# Designing a nanobody against a FeoA-like protein

The target is a ferrous iron transporter FeoA-like domain-containing protein from Thermofilaceae.

Target sequence: MALSNRIPLLFAKPGSRVKVISFEGGRGSMRRLFELGVVPGEELRVVFNNAGPIVVERSGTRIAIGRGLAARIIVEVIE

Starting nanobody, numbered sequentially along the chain: QVQLQESGGGLVQAGGSLKLSCTASGLDFSDYLEGWFRQIARKKREFVASILNDGGIKNYLDSVKGRFIISRDDAKNTLYLQMNSLKPEDTAVYYCAAAPLRDRYNRGNQQEYWGQGTQVTVSS

This is the structural model for those sequences.
């Protein structure tokens, strides 16, 4: 595998496509991410990363992820 | 006015060590996710390391894991990157960055802050 582009989701730029690799947090945080379908292996497109929640698109559906949670999600930047 | 200022870069032989510092003014690092990025030879910046909260969560680029150590000193409002076992491929301009952790909208202010960069050159 080439050099990794793994970053916290909070640092991902709008327009980026990313794959969820892992996350670190309490059971409540993990439960919320699971309910949103934001789990390892899932591909997302970053729609907004500005002043508020990180907005991503998963399978055509937009999901807002709080910045505190986004800081704990590690993604691989695909493009 | 927010400023992030890197220091500690320089020229070092392969196998050597450097410690980078990034001192913040105008913000409190405890409200931010802090990280180090690097830019190799006109490539896009790549993530190197991040530290969250009081140092409980650290993440590293796979190729630097075990060699680089991110840390911070909240009393000095300073972020560090200890770089050990340096390799020529670590040659880059290193930038510190801070992204706010709170979900709020601020009129007229940057959402992320970046330093000016410090050059690290590792010779073989």
């Amino acid at each position: 595998m080439a050099l990794s582009n793994r970053i916290p989701l909070l640092f991902a730029k709008p327009g980026s496509r990313v794959k969820v690799i892992s996350f670190e947090g309490g059971r409540g945080s993990m439960r919320r991410l699971f309910e949103l379908g934001v789990v390892p292996g899932e591909e997302l497109r970053v729609v907004f990363n500005n002043a508020g929640p990180i907005v991503v698109e998963r399978s055509g559906t937009r999901i807002a992820i709080g910045r505190g949670l986004a800081a704990r999600i590690i993604v691989e930047v695909i493009e | 006015q927010v400023q992030l200022q890197e220091s500690g870069g320089g020229l070092v032989q392969a196998g050597g060590s450097l410690k980078l510092s990034c001192t913040a003014s105008g913000l409190d690092f405890s409200d931010y996710l802090e990280g180090w990025f690097r830019q190799i030879a006109r490539k896009k910046r790549e993530f190197v390391a991040s530290i969250l909260n009081d140092g409980g969560i650290k993440n590293y680029l796979d190729s630097v894991k075990g060699r680089f150590i991110i840390s911070r000193d909240d009393a000095k409002n300073t972020l560090y990157l200890q770089m050990n076992s340096l390799k020529p491929e670590d040659t880059a301009v290193y930038y510190c960055a801070a992204a706010p952790l709170r979900d709020r909208y601020n009129r007229g202010n940057q959402q992320e802050y970046w330093g000016q960069g410090t050059q690290v050159t590792v010779s073989s």

Every structure here is computed, and every verdict on binding is inferred from those models rather than measured.

## CDR3 and CDR1 opposite target Arg67 and Phe11

Problem: Trial 1 makes the replacement P100S in the binder's CDR3. What does removing this proline do?

Solution: It is predicted to improve binding, and this design becomes the incumbent. Ser100 gives up proline's packing against target Arg67 but keeps the backbone hydrogen bond to it. Binder Gln111 now also hydrogen-bonds to Arg67, and binder Asp54 forms a salt bridge with target Arg72. A less constrained loop may let the binder settle more favorably.

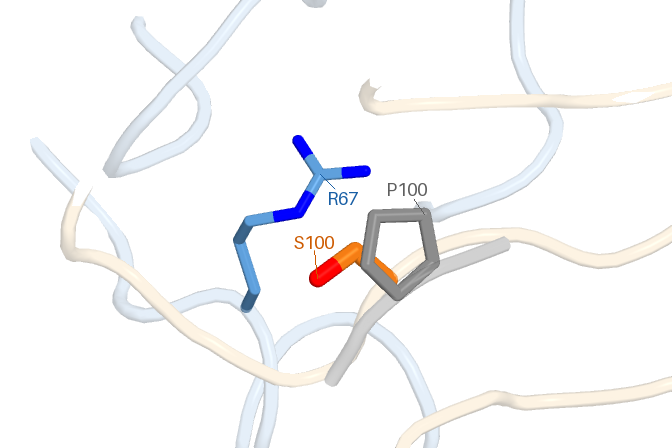
P100S beside target Arg67, with the old side chain in gray, the new one in orange and the target in blue. These views use one predicted model apiece and draw its polar contacts as dashes; the discussion ignores those that don't recur across predictions.

Problem: Trial 2 tries G35V in CDR1. What follows from adding a side chain here?

Solution: Predicted binding is about the same, so the incumbent stays. Val35 rests against target Phe11, which glycine only grazed. Binder Glu112 and Trp114 also reach that ring, and binder Asp62 pairs with target Arg6. However, binder Leu33 leaves Phe11 and Gln111 loses its backbone bond to target Arg67, so gains and losses may cancel.

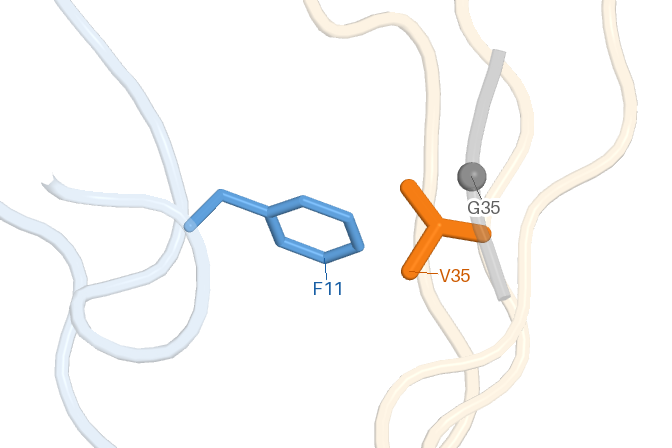
G35V with target Phe11.

Problem: Trial 3 removes two CDR3 charges with R102S/E112I. Do they matter?

Solution: No clear effect is predicted, and neither replacement is kept. Binder position 102 only brushes target Arg67, whether as arginine or serine. Ile112 meets target Phe11 more fully than glutamate did, a sensible hydrophobic pairing that brings no net gain here.

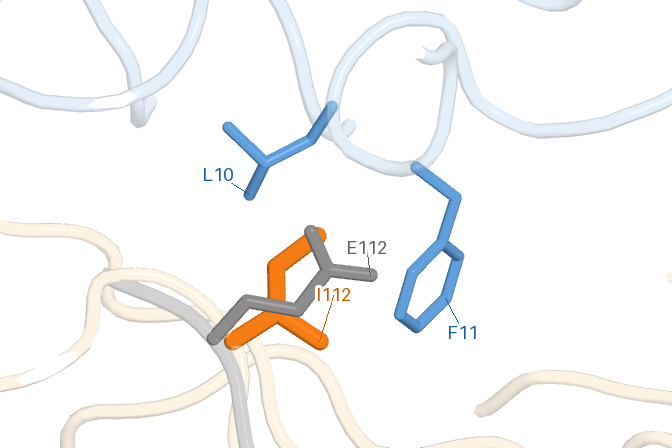
E112I with target Leu10 and Phe11.

Problem: Trial 4 takes a hydroxyl off CDR3 with Y105F. How does the design respond?

Solution: Predicted binding holds level, and the incumbent stands. Either ring lies against target Ala51, suggesting that this contact has no need of the hydroxyl.

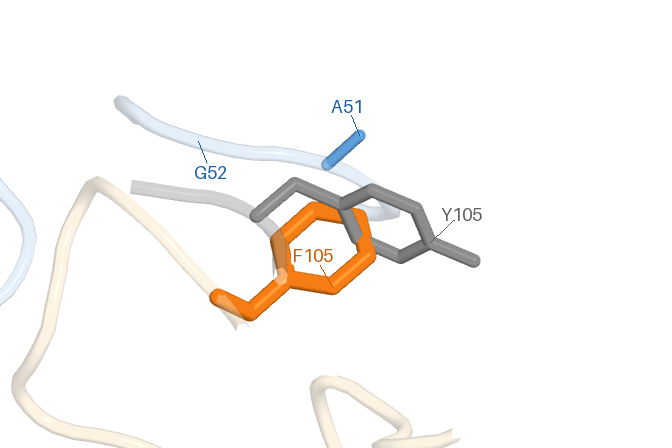
Y105F with target Ala51 and Gly52.

Problem: Trial 5 combines L101Y/D103S/Q111S in CDR3. What comes of one larger and two smaller side chains?

Solution: The set is expected to hurt and is dropped. Tyr101 gains contact with target Ala71, but Ser103 touches only target Gly52, losing aspartate's contacts with Pro53 and Gly66 and its hydrogen bond to the Arg67 backbone. Ser111 bonds to the target's Asn50 backbone but lets go of Arg67, and binder Tyr105 leaves Ala51. The serines may be too short to hold this surface, though no single replacement can be blamed.

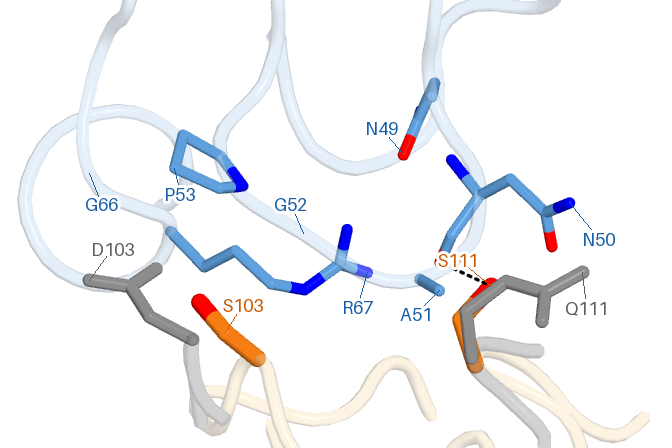
Q111S and D103S with target Asn49 to Pro53, Gly66 and Arg67.

## Contacts across the CDRs

Problem: Trial 6 pairs a CDR2 replacement with one in CDR3, I57T/Y105F. What do they do together?

Solution: The predicted effect is neutral, leaving the incumbent in place. Thr57 lies against target Glu24, as isoleucine did. Phe105 contacts target Arg67 instead of Ala51, while binder Gln111 loses its backbone bond to Arg67.

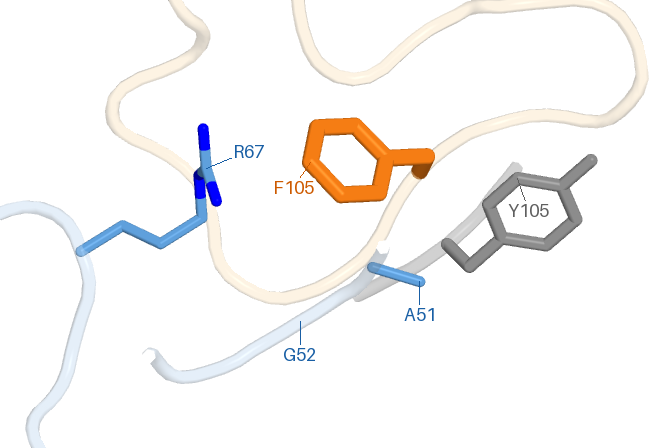
Y105F with target Ala51, Gly52 and Arg67.

Problem: Trial 7 adds a CDR1 replacement to that pair, giving E34M/I57T/Y105F. Does the answer change?

Solution: Predicted binding is stronger, and all three replacements enter the incumbent. Thr57 stays against target Glu24, Phe105 spans target Ala51 and Arg67, and binder Gln111 gains a hydrogen bond to the target's Asn49 backbone. Comparison with trial 6 points to E34M, at least in this company. Yet Met34, like the glutamate before it, hardly reaches target Phe11, so its own contacts do not explain the gain.

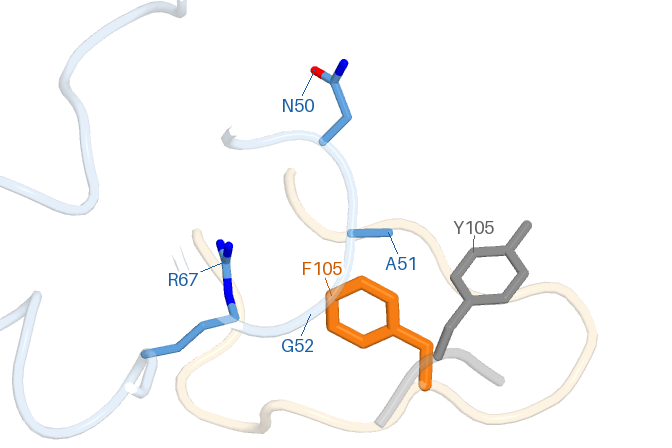
Y105F with target Asn50, Ala51, Gly52 and Arg67.

Problem: Trial 8 reshapes CDR3 with A99V/L101P/F105L. How does the loop take it?

Solution: The predicted effect is strongly negative, and the set is discarded. The model finds no reliable placement for the binder, so new contacts cannot be read. In the incumbent, Ala99 sits against target Leu10 and Phe11, Leu101 shares a backbone hydrogen bond with target Gly68, and Phe105 covers target Ala51 and Arg67. Crowding at 99, a stiffened backbone at 101 or the lost ring at 105 could each contribute.

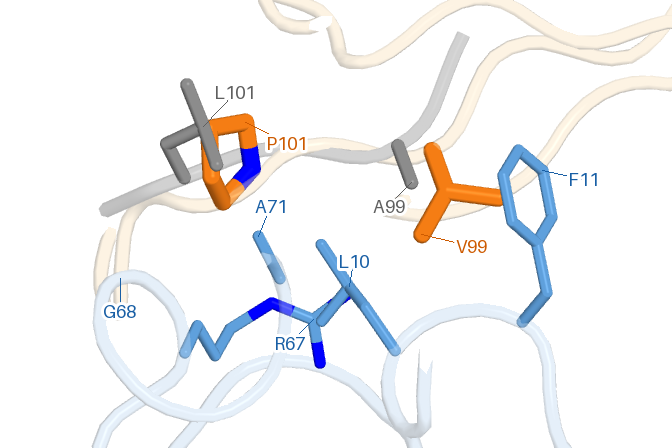
A99V and L101P with target Leu10, Phe11, Arg67, Gly68 and Ala71.

Problem: Trial 9 alters CDR1 and CDR2 with L33I/T57S/N59S. What do these conservative replacements bring?

Solution: They are predicted to impair binding and are left behind. Ile33 keeps target Pro8 and Phe11 but misses Leu10. The shorter Ser57 and Ser59 largely withdraw from target Glu24 and Ile74, respectively. Binder Phe47 picks up target Arg6, but binder Ala97 loses Phe11. Several small losses of fit probably add up.

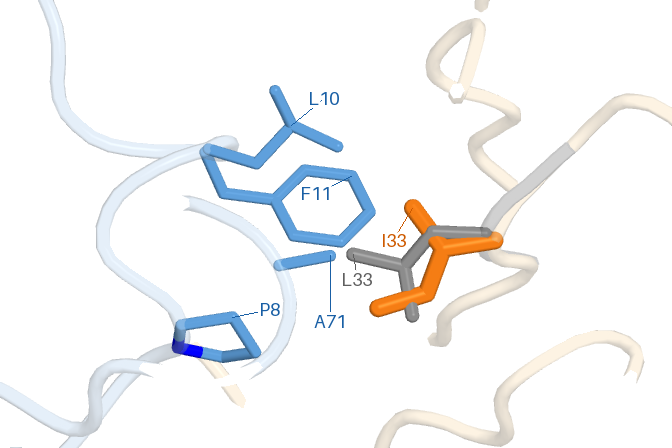
L33I with target Pro8, Leu10, Phe11 and Ala71.

## CDR3 between the target's Asn49–Pro53 loop and Arg67 helix

Problem: Trial 10 puts a large ring into CDR3 with S100Y. What is its effect?

Solution: Predicted binding scarcely moves, so Ser100 stays. Tyr100 keeps the hydrogen bond to target Arg67, as proline and serine did, since that bond uses the binder's backbone. Binder Phe47 gains target Arg6, while Phe105 loses target Arg67 and Gln111 loses target Asn49.

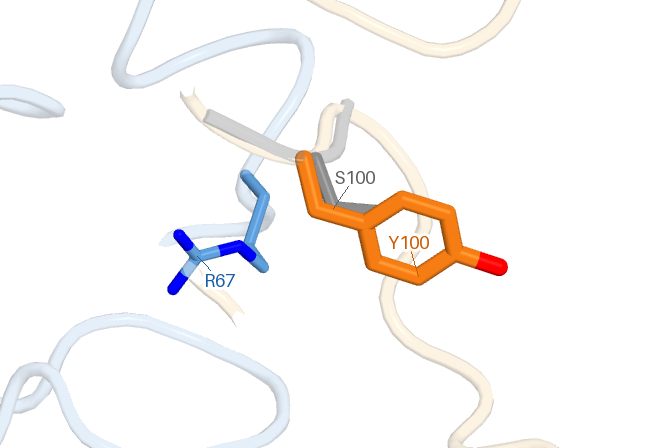
S100Y with target Arg67.

Problem: Trial 11 enlarges a CDR3 ring with F105W. Does size count here?

Solution: It is expected to make little difference, and Phe105 remains. Trp105 keeps target Ala51 but not Arg67. Binder Leu61 reaches target Ser4, and Leu101 loses its bond to target Gly68. Tyrosine, phenylalanine and tryptophan all seem acceptable at 105.

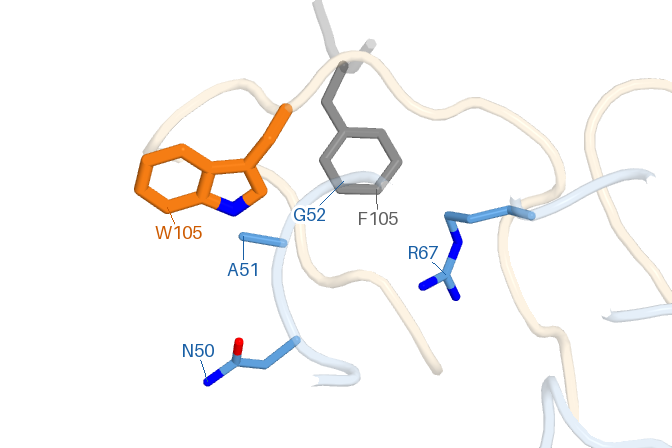
F105W with target Asn50, Ala51, Gly52 and Arg67.

Problem: Trial 12 gives CDR3 two long, flexible side chains, L101R/F105M. How do they fare?

Solution: Predicted binding is weaker, and the incumbent holds. Arg101 retains the backbone bond with target Gly68 but brings a positive charge near target Arg72. Met105 finds no lasting contact where the ring met target Ala51 and Arg67. Binder Gln111 also loses target Asn49, though Phe47 gains target Arg6. Repulsion and lost packing are both plausible causes.

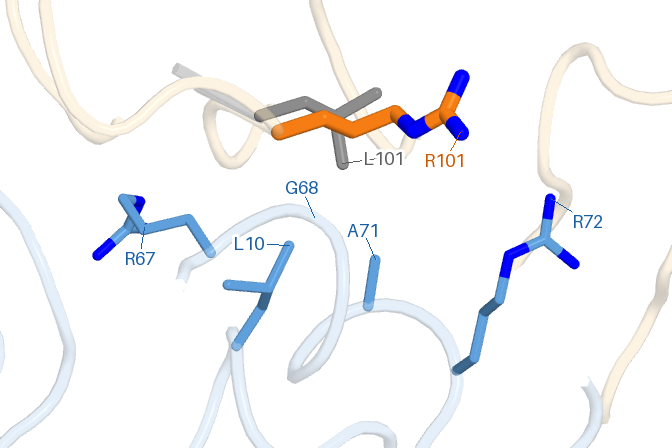
L101R with target Leu10, Arg67, Gly68, Ala71 and Arg72.

Problem: Trial 13 lengthens one CDR3 side chain and removes another, A99M/D103G. What results?

Solution: The pair is expected to hurt badly and is rejected. Met99 touches target Leu10 and Phe11, just as alanine did. Gly103 loses the hydrogen bond to the target's Arg67 backbone and the fit against Pro53 and Gly66. Binder Phe105 also slips off Arg67, and Gln111 off target Asn49. The missing aspartate is a likely cause, though methionine's bulk may share the blame.

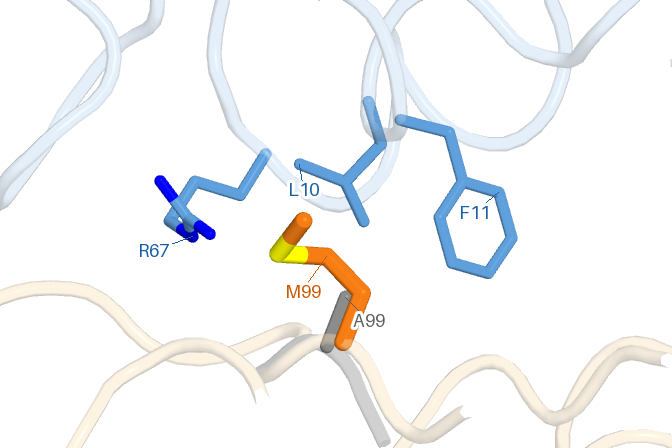
A99M with target Leu10, Phe11 and Arg67.

Problem: Trial 14 places larger residues in CDR2 and CDR3, L52F/Q111R. What does the extra reach do?

Solution: The predicted effect is negative, so neither is kept. Phe52 adds target Ala71 to leucine's contact with Arg72, but binder Asp54 loses its salt bridge to Arg72 and Thr57 leaves target Glu24. Arg111 keeps the bond to the target's Asn49 backbone while giving up glutamine's bonds to Asn50, Ala51 and Arg67. Binder Asp103 trades target Gly66 for Gly52. The disrupted polar network may outweigh the added packing.

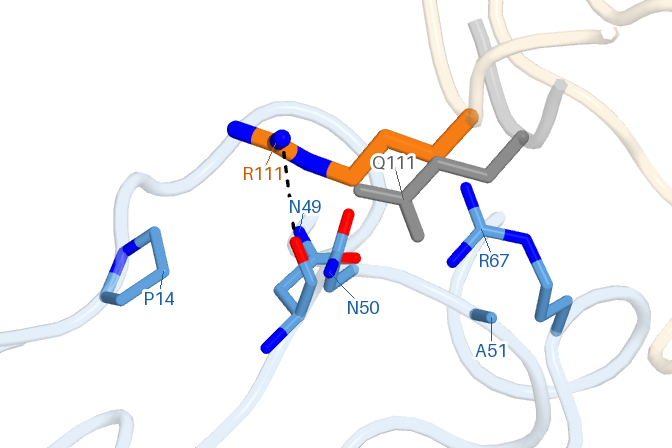
Q111R with target Pro14, Asn49, Asn50, Ala51 and Arg67.

## The surface around target Leu10 and Phe11

Problem: Trial 15 joins two earlier replacements from CDR1 and CDR3, G35V/E112I. How do they behave as a pair?

Solution: The pair is expected to help, and both join the incumbent. Val35 and Ile112 each press against target Phe11. The binder shifts, bringing its framework Phe37 to target Leu3 and Lys44 to target Ala2 and Leu3. This costs the salt bridges from binder Glu112 to target Lys13 and from Asp54 to target Arg72, plus Leu33's contacts with target Pro8 and Phe11. Neither replacement gave a predicted gain earlier, so they may cooperate around the ring, although the background has also changed.

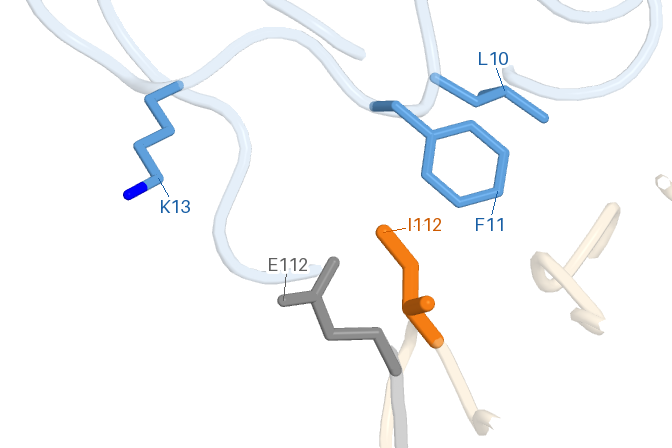
E112I with target Leu10, Phe11 and Lys13.

Problem: Trial 16 makes V35A/L101P/F105V across CDR1 and CDR3. What do more compact side chains do?

Solution: Predicted binding is far weaker, and the incumbent is unchanged. Ala35 still touches target Phe11 and Pro101 makes a backbone bond with target Gly68, but Val105 loses Ala51 and finds no stable partner. The binder shifts again, restoring its Leu33 to Phe11 and Asp54 to target Arg72 while undoing the Phe37 and Lys44 contacts with the target's N-terminus. As in trial 8, proline at 101 comes with a lost ring at 105, so their effects cannot be separated.

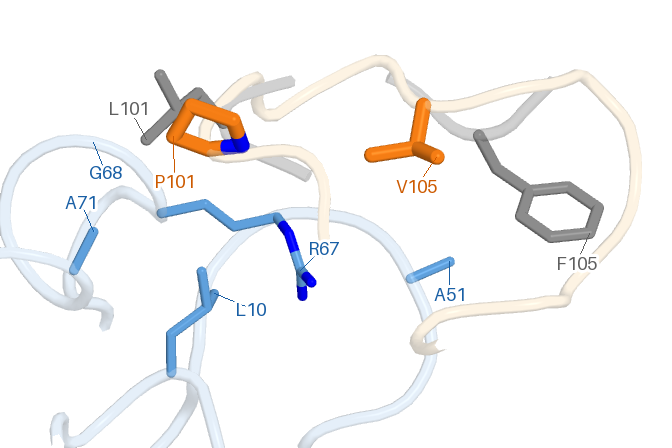
L101P and F105V with target Leu10, Ala51, Arg67, Gly68 and Ala71.

Problem: Trial 17 tries L33N in CDR1. What happens with a polar side chain of similar size?

Solution: It is predicted to impair binding severely, so Leu33 stays. The complex can no longer be modelled with confidence. Leucine lay against target Leu10 and Ala71, a nonpolar patch that probably offers an amide little in return for shedding its water.

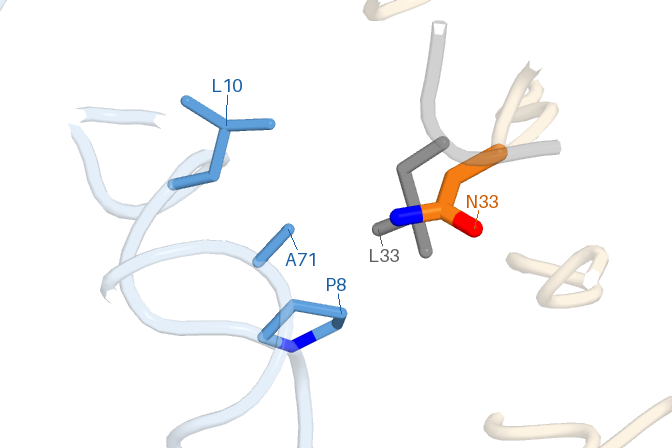
L33N with target Pro8, Leu10 and Ala71.

## Polar CDR3 residues near target Arg67

Problem: Trial 18 reverses a CDR3 charge with D103K. What is the consequence?

Solution: The predicted effect is negative, and Asp103 is retained. Lys103 only skims target Gly52, losing Pro53, Gly66 and the bond to the Arg67 backbone. Binder Gln111 trades contact with target Ala51 for a bond to the Asn50 backbone. Aspartate can accept a backbone hydrogen bond where lysine's side chain cannot. Serine and glycine also lost this bond, suggesting that the carboxylate's reach matters too.

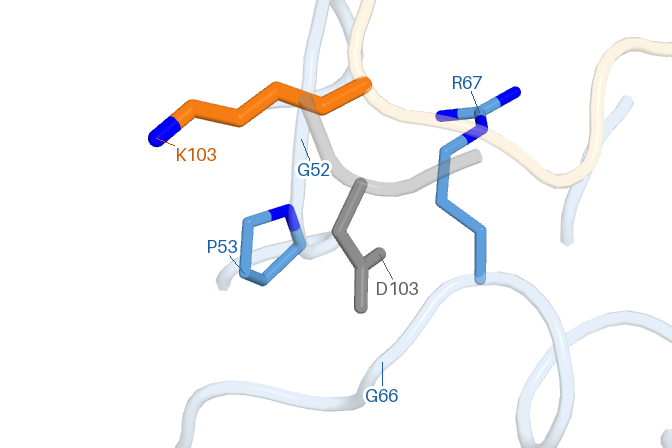
D103K with target Gly52, Pro53, Gly66 and Arg67.

Problem: Trial 19 introduces an acid into CDR3 with Q111D. How does it compare?

Solution: Predicted binding is essentially unchanged, and the incumbent keeps Gln111. Asp111 bonds to the target's Ala51 backbone in place of glutamine's bond to Arg67, yet still lies against both residues. Binder Phe105 leaves Ala51. One polar arrangement appears to substitute for another.

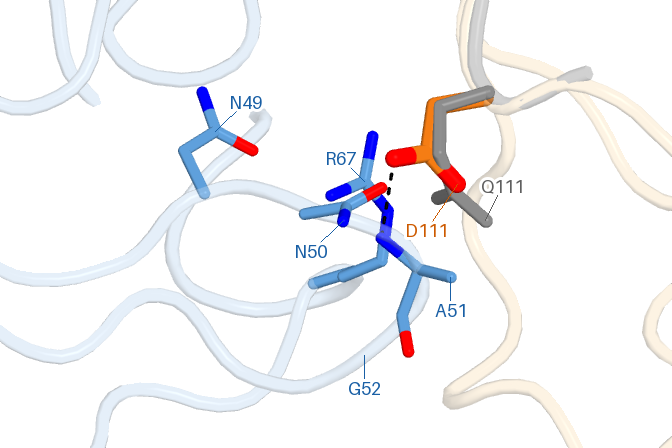
Q111D with target Asn49 to Gly52 and Arg67.

## The whole interface

The best design comes from trial 15 and carries E34M/G35V/I57T/P100S/Y105F/E112I. Its interface is modelled with confidence, and its predicted binding is far stronger than that of the starting nanobody.

Final sequence: QVQLQESGGGLVQAGGSLKLSCTASGLDFSDYLMVWFRQIARKKREFVASILNDGGTKNYLDSVKGRFIISRDDAKNTLYLQMNSLKPEDTAVYYCAAASLRDRFNRGNQQIYWGQGTQVTVSS

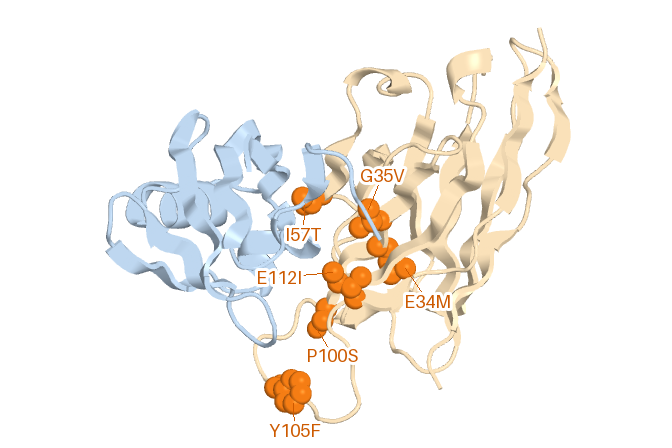
The final complex, with the target in pale blue, the binder in pale orange and side chains that differ from the start as orange spheres.

The predictions favor a hydrophobic enclosure for target Phe11, built from binder Val35, Phe37, Ala97, Ala99, Ile112 and Trp114, with Leu33 against target Leu10 and Ala71. Beside it, framework Lys44 and Arg45 meet the target's N-terminus, Arg45 through backbone hydrogen bonds. Binder Phe47 and Asn59 cover target Ile74, Leu52 meets target Arg72, and Thr57 meets target Glu24.

Around target Arg67 and the Asn49–Pro53 loop, they favor aspartate at binder position 103, an aromatic ring at 105, and glutamine or aspartate at 111. Position 100 bonds through its backbone, with serine preferred to proline and tyrosine tolerated. Methionine at 34 is favored for reasons the contacts leave open.

The clearest things to avoid are asparagine at 33 and lysine at 103. Enlarging Ala99, putting proline, arginine or tyrosine at 101, removing the ring at 105, placing serine or arginine at 111 and trimming CDR2 also accompany weaker predicted binding, but only in combinations, so those cautions are less certain.